# Side-chain replacements in an antibody Fv against translation initiation factor 1A

The target is translation initiation factor 1A from Thermoprotei.

Target sequence: MSKKEEGSRNEFPRPDESSVVCVVEKILGGDHFIAKCSDGKKRLTRIPGRLRRKMWIKERDVVLVAPWDMQSDTKADLLYKYSNNEVRKLVQEKLIPPELLEGA

Starting Fv, numbered sequentially along each chain: VH: QVQLVQSGAEVKKPGASVKVSCKASGYTFTSYVIHWVRQAPGQGLEWMGWINPYNLNTNYAQKVQGRVTMTADTSTSTAYMDLRSLRSDDTAVYYCARQDPYYGITVWGQGTTVTVSS VL: DIVMTQTPLSLSVTPGQPASISCKSSQSLLLRNEFDYLYWYLQKPGQPPQLLIYEASNRFSGVPDRFSGSGSGTDFTLKISRVEAEDVGIYYCMQNLRDPVTFGQGTKVEIK

The predicted pose of the binder on its target:
Amino acid sequence: MSKKEEGSRNEFPRPDESSVVCVVEKILGGDHFIAKCSDGKKRLTRIPGRLRRKMWIKERDVVLVAPWDMQSDTKADLLYKYSNNEVRKLVQEKLIPPELLEGA
Amino acid sequence: QVQLVQSGAEVKKPGASVKVSCKASGYTFTSYVIHWVRQAPGQGLEWMGWINPYNLNTNYAQKVQGRVTMTADTSTSTAYMDLRSLRSDDTAVYYCARQDPYYGITVWGQGTTVTVSS
Amino acid sequence: DIVMTQTPLSLSVTPGQPASISCKSSQSLLLRNEFDYLYWYLQKPGQPPQLLIYEASNRFSGVPDRFSGSGSGTDFTLKISRVEAEDVGIYYCMQNLRDPVTFGQGTKVEIK
Repeated sequence: MSKKEEGSRNEFPRPDESSVVCVVEKILGGDHFIAKCSDGKKRLTRIPGRLRRKMWIKERDVVLVAPWDMQSDTKADLLYKYSNNEVRKLVQEKLIPPELLEGA
Repeated sequence: QVQLVQSGAEVKKPGASVKVSCKASGYTFTSYVIHWVRQAPGQGLEWMGWINPYNLNTNYAQKVQGRVTMTADTSTSTAYMDLRSLRSDDTAVYYCARQDPYYGITVWGQGTTVTVSS
Repeated sequence: DIVMTQTPLSLSVTPGQPASISCKSSQSLLLRNEFDYLYWYLQKPGQPPQLLIYEASNRFSGVPDRFSGSGSGTDFTLKISRVEAEDVGIYYCMQNLRDPVTFGQGTKVEIK
């Protein structure tokens, strides 16, 4: 393990200017799902081929997605699936509102 | 060891401003949210807001919204709370405190007494 | 805002006797059936608050095992199995699920 100063961010990705945290609302066939995102938008989200056999996506999963350059309000690619522990950290770091996770 | 050291006590008149500093050491400053919490004499704890030094986002308690500005200087690992238009009911001890992702708010500064009187 | 209500607000205890403090939240603090964002603090005279219990039931590092937390959702309890002189101070519950972060009113524990 490489050295880590106390308080270094964990190795899991956080949202930035090009990515947003979402909750899987509905699984669609063909490696697609509907994502309800922290910015208030719903996106048809594609599971890229490199991730298709590595990730099992189900309803209520919390994910990081990359909105497309075109149709960025409605389309995205999947980047990452968060564990429950990682979701707790996102909430505690004030990177997502807990309201996103309620009712899902 | 993780430490938050705050600036010294202040005495102010109504209508003035105060800026309290909170110097962090022993950890990566940008990795943790900093809360500000105050405590009036003989009263309970009152949350004022937080700043995330990672992205400089803030959120303020409604009671102080419009009068408070929280900032962070990442080059000096220091958070600041600037409270303007002071009133007598702003007399309190002001704490900065660090948010830990697992354990909640764990590390508190020593407190800064701000007294507002004419 | 989530209102945190502590009872009792004051508690006078003979040394070695148990103490129990209730904290009730106006909304559930349990997110996704995984974690309760409920925390207990002790503020000794002249000191900043110190963390005792995180996520409703877990003792923070260095906290004696006479302190225990229980409960989930909206109803939480802090117990001190045998109160000692060093336990004197004001105990606060706090929720850190939703902004604004809110505290209970505090429970002052004294030795009689």

All structures and outcomes described here are computed predictions rather than measurements.

## The light-chain loops and the heavy-chain periphery

The light L97Y variant's predicted grip on the target is about the same as that of the starting design, which remains the template, the best design so far. In CDR-L3, leucine only grazes target P98, whereas tyrosine rests against it and hydrogen-bonds to target E102. These added contacts bring no evident advantage.

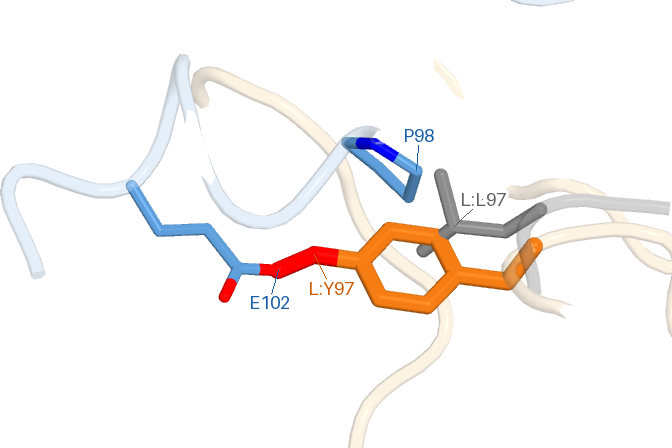
Light L97Y beside target P98 and E102, with the old side chain in gray, the new one in orange and target residues in blue. Each close-up shows one of several predicted models, with close polar atoms joined by dashes; the description keeps to bonds found in a majority of the models.

Consider light R32D: predicted affinity falls far below the template's. This CDR-L1 arginine hydrogen-bonds to the backbone of target R60 and lies against target L101. The variant yields no reliable pose, plausibly because aspartate has neither arginine's reach nor its hydrogen-bond donors.

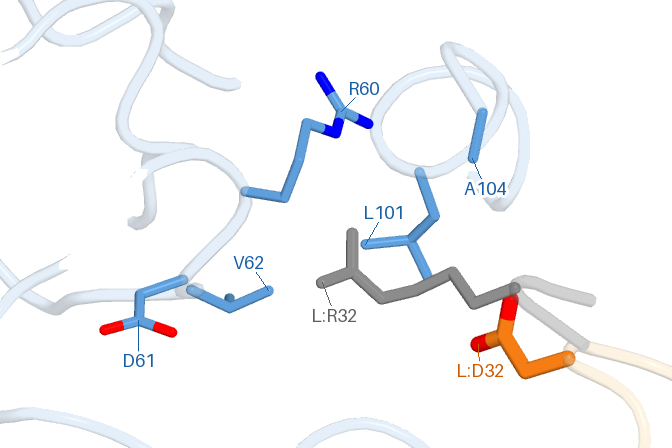
Light R32D near target R60, V62 and L101.

With heavy S31T swapped in, the Fv is expected to bind much like the template. Serine in CDR-H1 brushes target R9 and threonine brushes target E93, so neither is closely engaged.

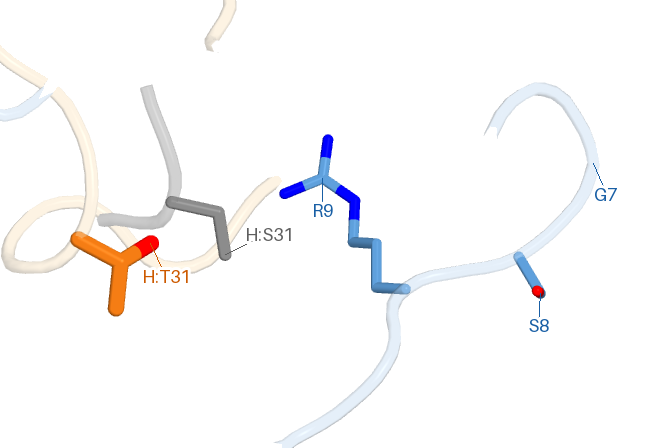
Heavy S31T alongside target G7, S8 and R9.

Together, heavy Y27N and Y54R have a neutral influence on modelled binding. Heavy position 27 keeps its marginal contact with target E6. In CDR-H2, a tyrosine with no steady partner becomes an arginine near target R14, a pairing of like charges with no apparent net cost.

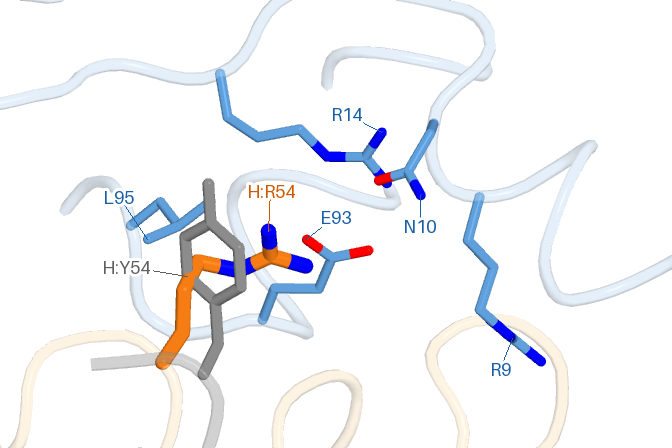
Heavy Y54R near target R9, R14 and E93.

The light R98D variant's computed grip is far looser than before. Arginine in CDR-L3 forms salt bridges with target E99 and E102, while the variant cannot be placed with confidence. An aspartate facing these glutamates would probably be repelled.

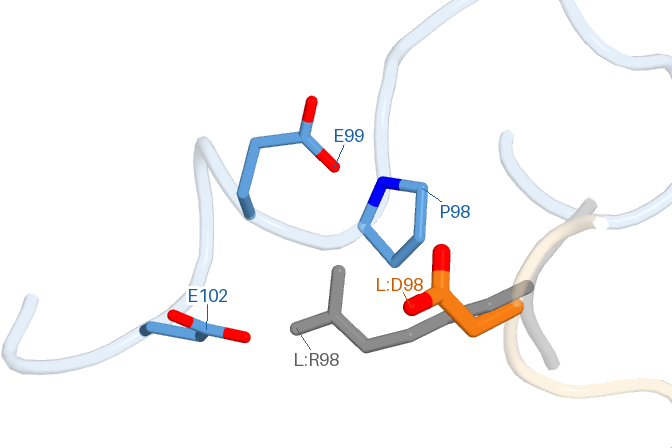
Light R98D facing target P98, E99 and E102.

Consider heavy D100K with light R32V: predicted affinity is greatly lowered, and no dependable pose emerges. Heavy D100 only skims target Q92, whereas light R32 makes a backbone hydrogen bond to the target that valine's side chain cannot reproduce. That loss is a plausible cause, although the charge reversal in CDR-H3 may also contribute.

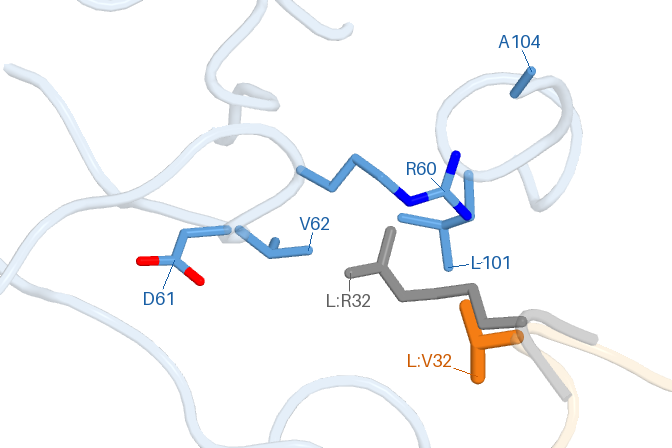
Light R32V near target R60, V62 and L101.

Swapping in light L31V gives a much weaker predicted binder. Leucine in CDR-L1 sits against target L101, and the variant has no trustworthy pose. Valine is also hydrophobic, but its shorter, β-branched side chain may fail to reach the target or may distort the loop.

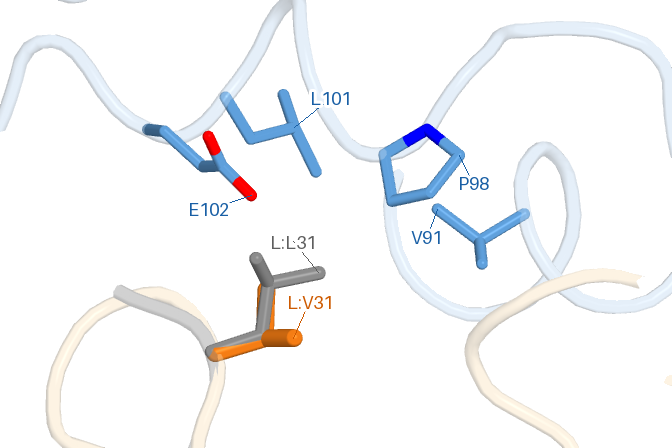
Light L31V among target V91, P98 and L101.

Heavy T28S neither favors nor disfavors computed binding. Threonine has no persistent target contact and serine scarcely reaches target E5, so the missing methyl group seems unimportant here. The starting design is still the template.

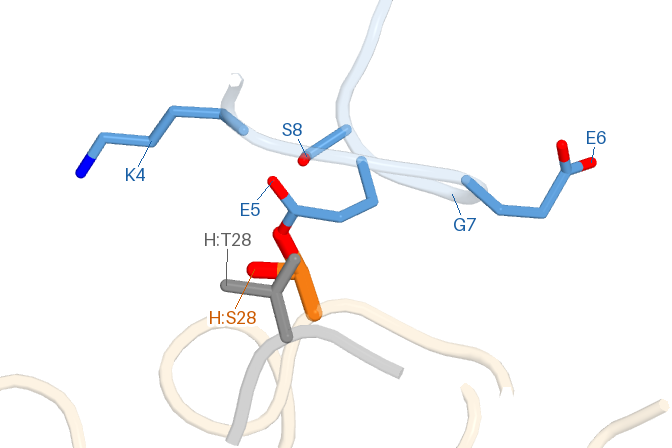
Heavy T28S beside target residues K4 to S8.

## Side chains facing the target helices

The light R98Y variant's predicted grip is tighter, and it becomes the template. The salt bridges to target E99 and E102 give way to a ring that lies across target P98, E99 and E102 and hydrogen-bonds to the last. Positive charge thus appears dispensable: this acidic patch seems to prefer a broad, neutral side chain with a hydrogen-bond donor.

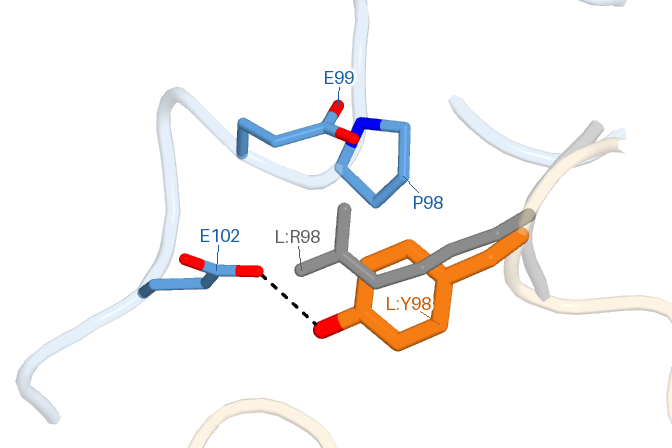
Light R98Y facing target P98, E99 and E102.

Consider light Y37F: modelled affinity is raised, and the replacement is carried forward. Both rings rest on target R88 and Q92, so the hydroxyl may have been partly buried without a partner. Contacts also shift elsewhere. Heavy Y102 gains a hydrogen bond to target K89, heavy R98 gains a salt bridge to target E6, and light R32 exchanges packing against target L101 for a hydrogen bond to target N84.

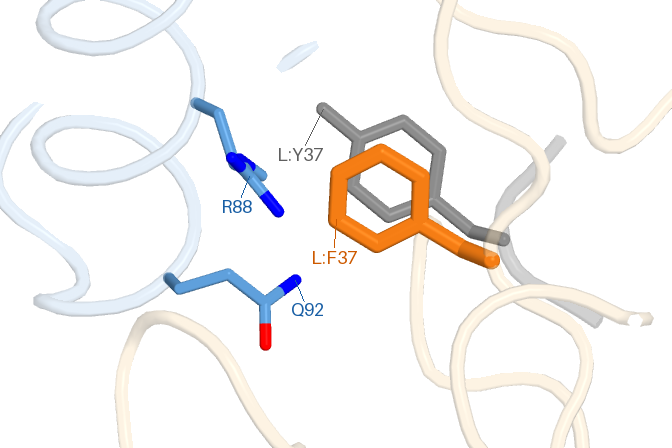
Light Y37F beside target R88 and Q92.

With heavy Y102D swapped in, the Fv is a stronger predicted binder and becomes the template. Tyrosine in CDR-H3 leans on target R88 and K89 and hydrogen-bonds to the latter, whereas aspartate forms salt bridges with both. Complementary charge apparently suits this basic pair better than aromatic packing does.

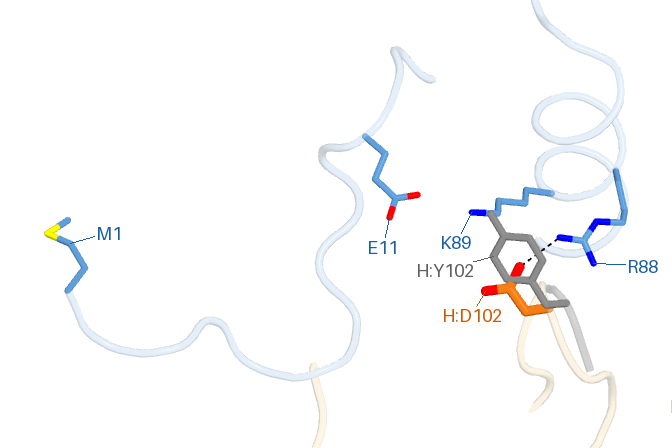
Heavy Y102D facing target R88 and K89.

## CDR-H1, CDR-L1 and the base of CDR-H3

Heavy T28S combined with light R32S disfavors predicted binding, and the template stands. Heavy T28 now hydrogen-bonds to target E5 and E6 and touches target G7, while serine there contacts target S8 instead. Light S32 still touches target N84 but loses the hydrogen bonds to it and to the target R60 backbone, along with packing on target V87. Earlier variants point toward the lost arginine, but both positions give up contacts here.

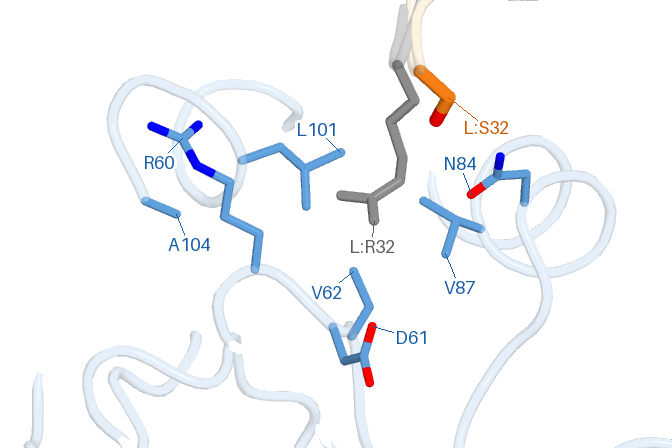
Light R32S near target R60, N84 and V87.

The heavy T106D variant's computed grip is essentially unchanged. Neither side chain makes lasting contact with the target, which probably explains why the added charge matters little.

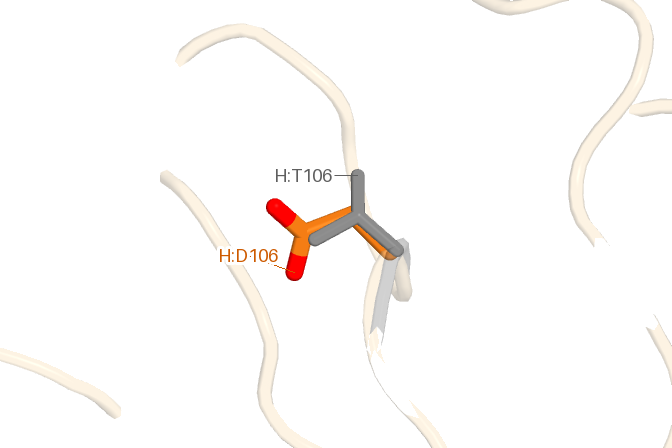
Heavy T106D, with no target residue close enough to be drawn.

Consider heavy Q99L: expected affinity is neither clearly raised nor lowered. Glutamine hydrogen-bonds to the backbone of target Q92; leucine packs against that residue instead, and light Y39 gains a hydrogen bond to it. The exchanges may roughly cancel.

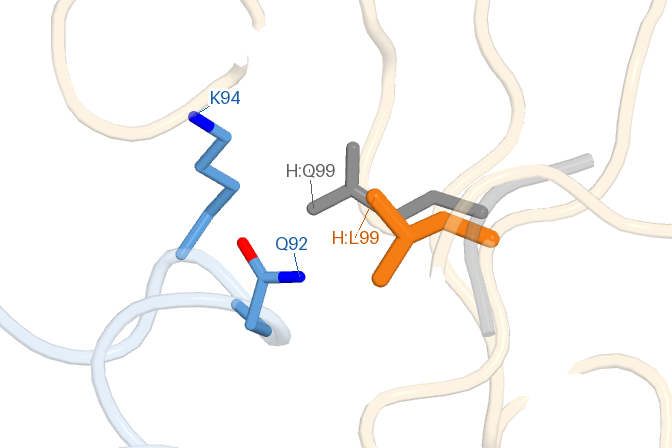
Heavy Q99L beside target Q92 and K94.

Swapping in light Y39W leaves predicted binding about level with the template. The larger ring turns a glancing contact with target Q92 into packing, and light L31 and F37 reach target V91. Heavy S31 meanwhile loses its contacts with target G7, possibly offsetting these gains.

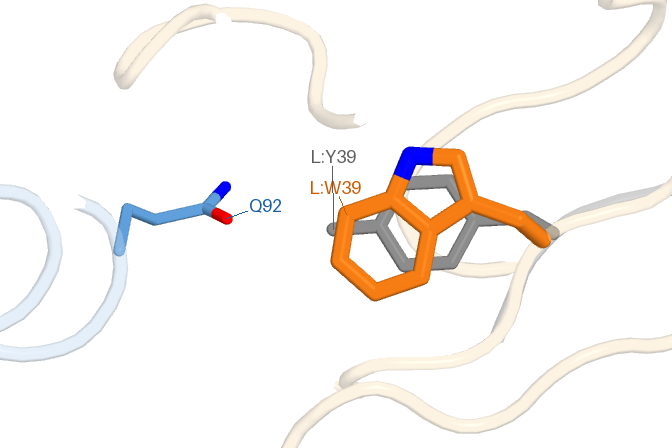
Light Y39W beside target Q92.

Heavy G104L strongly disfavors modelled binding, so the template is again unchanged. Glycine lies just within reach of target Q92, and the variant has no reliable pose. So slight a contact does not explain the loss; leucine may crowd the site or prevent a CDR-H3 conformation that glycine allows.

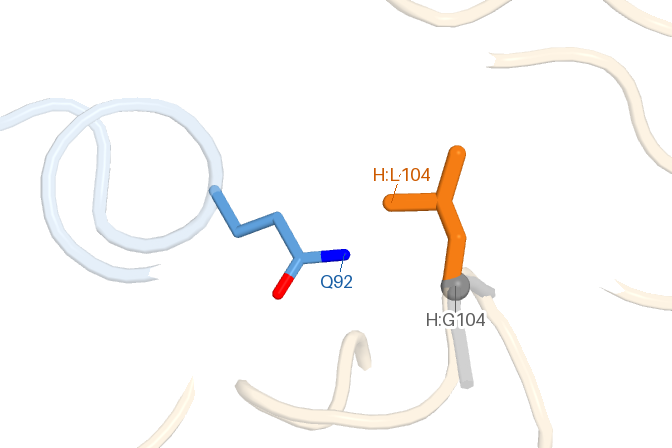
Heavy G104L near target Q92.

## The target's N-terminal segment and the surroundings of R88

The variant with heavy S31K and light F37L has a tighter predicted grip and becomes the template. Heavy S31 contacts target G7 and R9, whereas lysine finds no steady partner, and heavy Y32 and Y54 also lose contacts with that segment. Light L37 only brushes target R88 and Q92, where phenylalanine packed, but light L31 now settles on target R88 and V91. The smaller side chain may let CDR-L1 sit closer to the helix, although neither replacement can be credited alone.

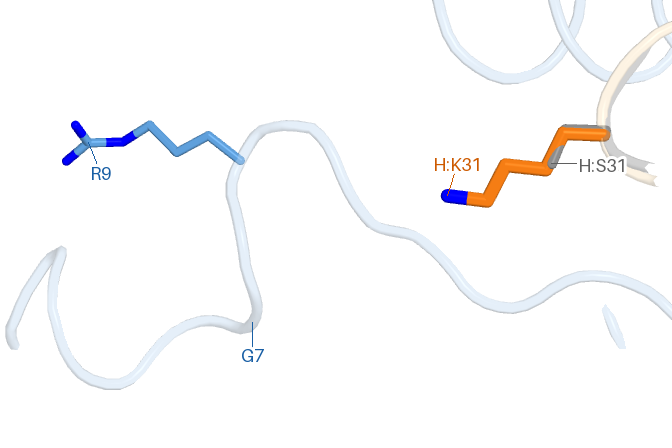
Heavy S31K near target G7 and R9.

Light E55Q has a neutral influence on predicted binding and is not retained. The CDR-L2 salt bridge to target R88 dwindles to a faint contact, while the heavy P101 backbone gains a hydrogen bond to that arginine. Heavy D102 may already supply enough countercharge.

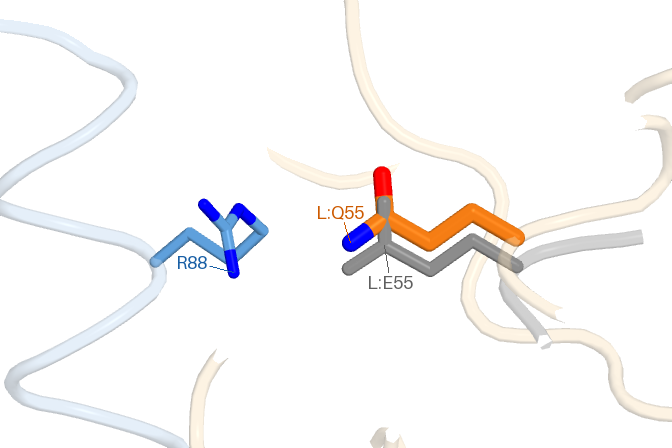
Light E55Q beside target R88.

## The assembled interface

The best design carries heavy S31K and Y102D with light Y37L (by way of phenylalanine) and R98Y. It is predicted to bind far better than the starting Fv, and its interface is modelled with confidence.

Final sequence: VH: QVQLVQSGAEVKKPGASVKVSCKASGYTFTKYVIHWVRQAPGQGLEWMGWINPYNLNTNYAQKVQGRVTMTADTSTSTAYMDLRSLRSDDTAVYYCARQDPDYGITVWGQGTTVTVSS VL: DIVMTQTPLSLSVTPGQPASISCKSSQSLLLRNEFDLLYWYLQKPGQPPQLLIYEASNRFSGVPDRFSGSGSGTDFTLKISRVEAEDVGIYYCMQNLYDPVTFGQGTKVEIK

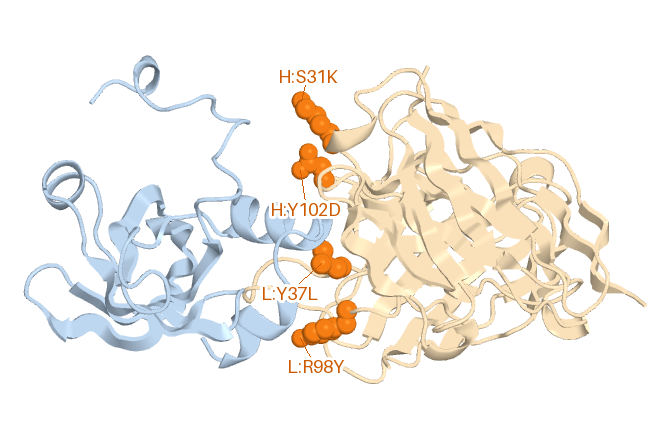
The final complex, with the target in pale blue, the Fv in pale orange and side chains that differ from the start as orange spheres.

The predictions favor a binder that follows the largely helical target surface from N84 to E102. Its basic residues take acidic partners: heavy D102 pairs with target R88 and K89, and light D99 with target K94, while the additional bridge from light E55 appears optional. At target P98, E99 and E102, tyrosine at light position 98 is preferred even to arginine. Heavy V33, W50, N52 and P101 contact target K89, E93 and K94 between them, though no variant tests these positions.

In CDR-L1, the predictions favor leucine at light 31 for hydrophobic packing and arginine at light 32 for hydrogen bonds to target N84 and the target R60 backbone. Light 37 does best with a nonpolar side chain. The changes to avoid are an acid at light 98, shorter side chains at light 31 or 32, and bulk in place of heavy G104. Extra contacts, as at light 39 and 97, do not by themselves improve predicted binding.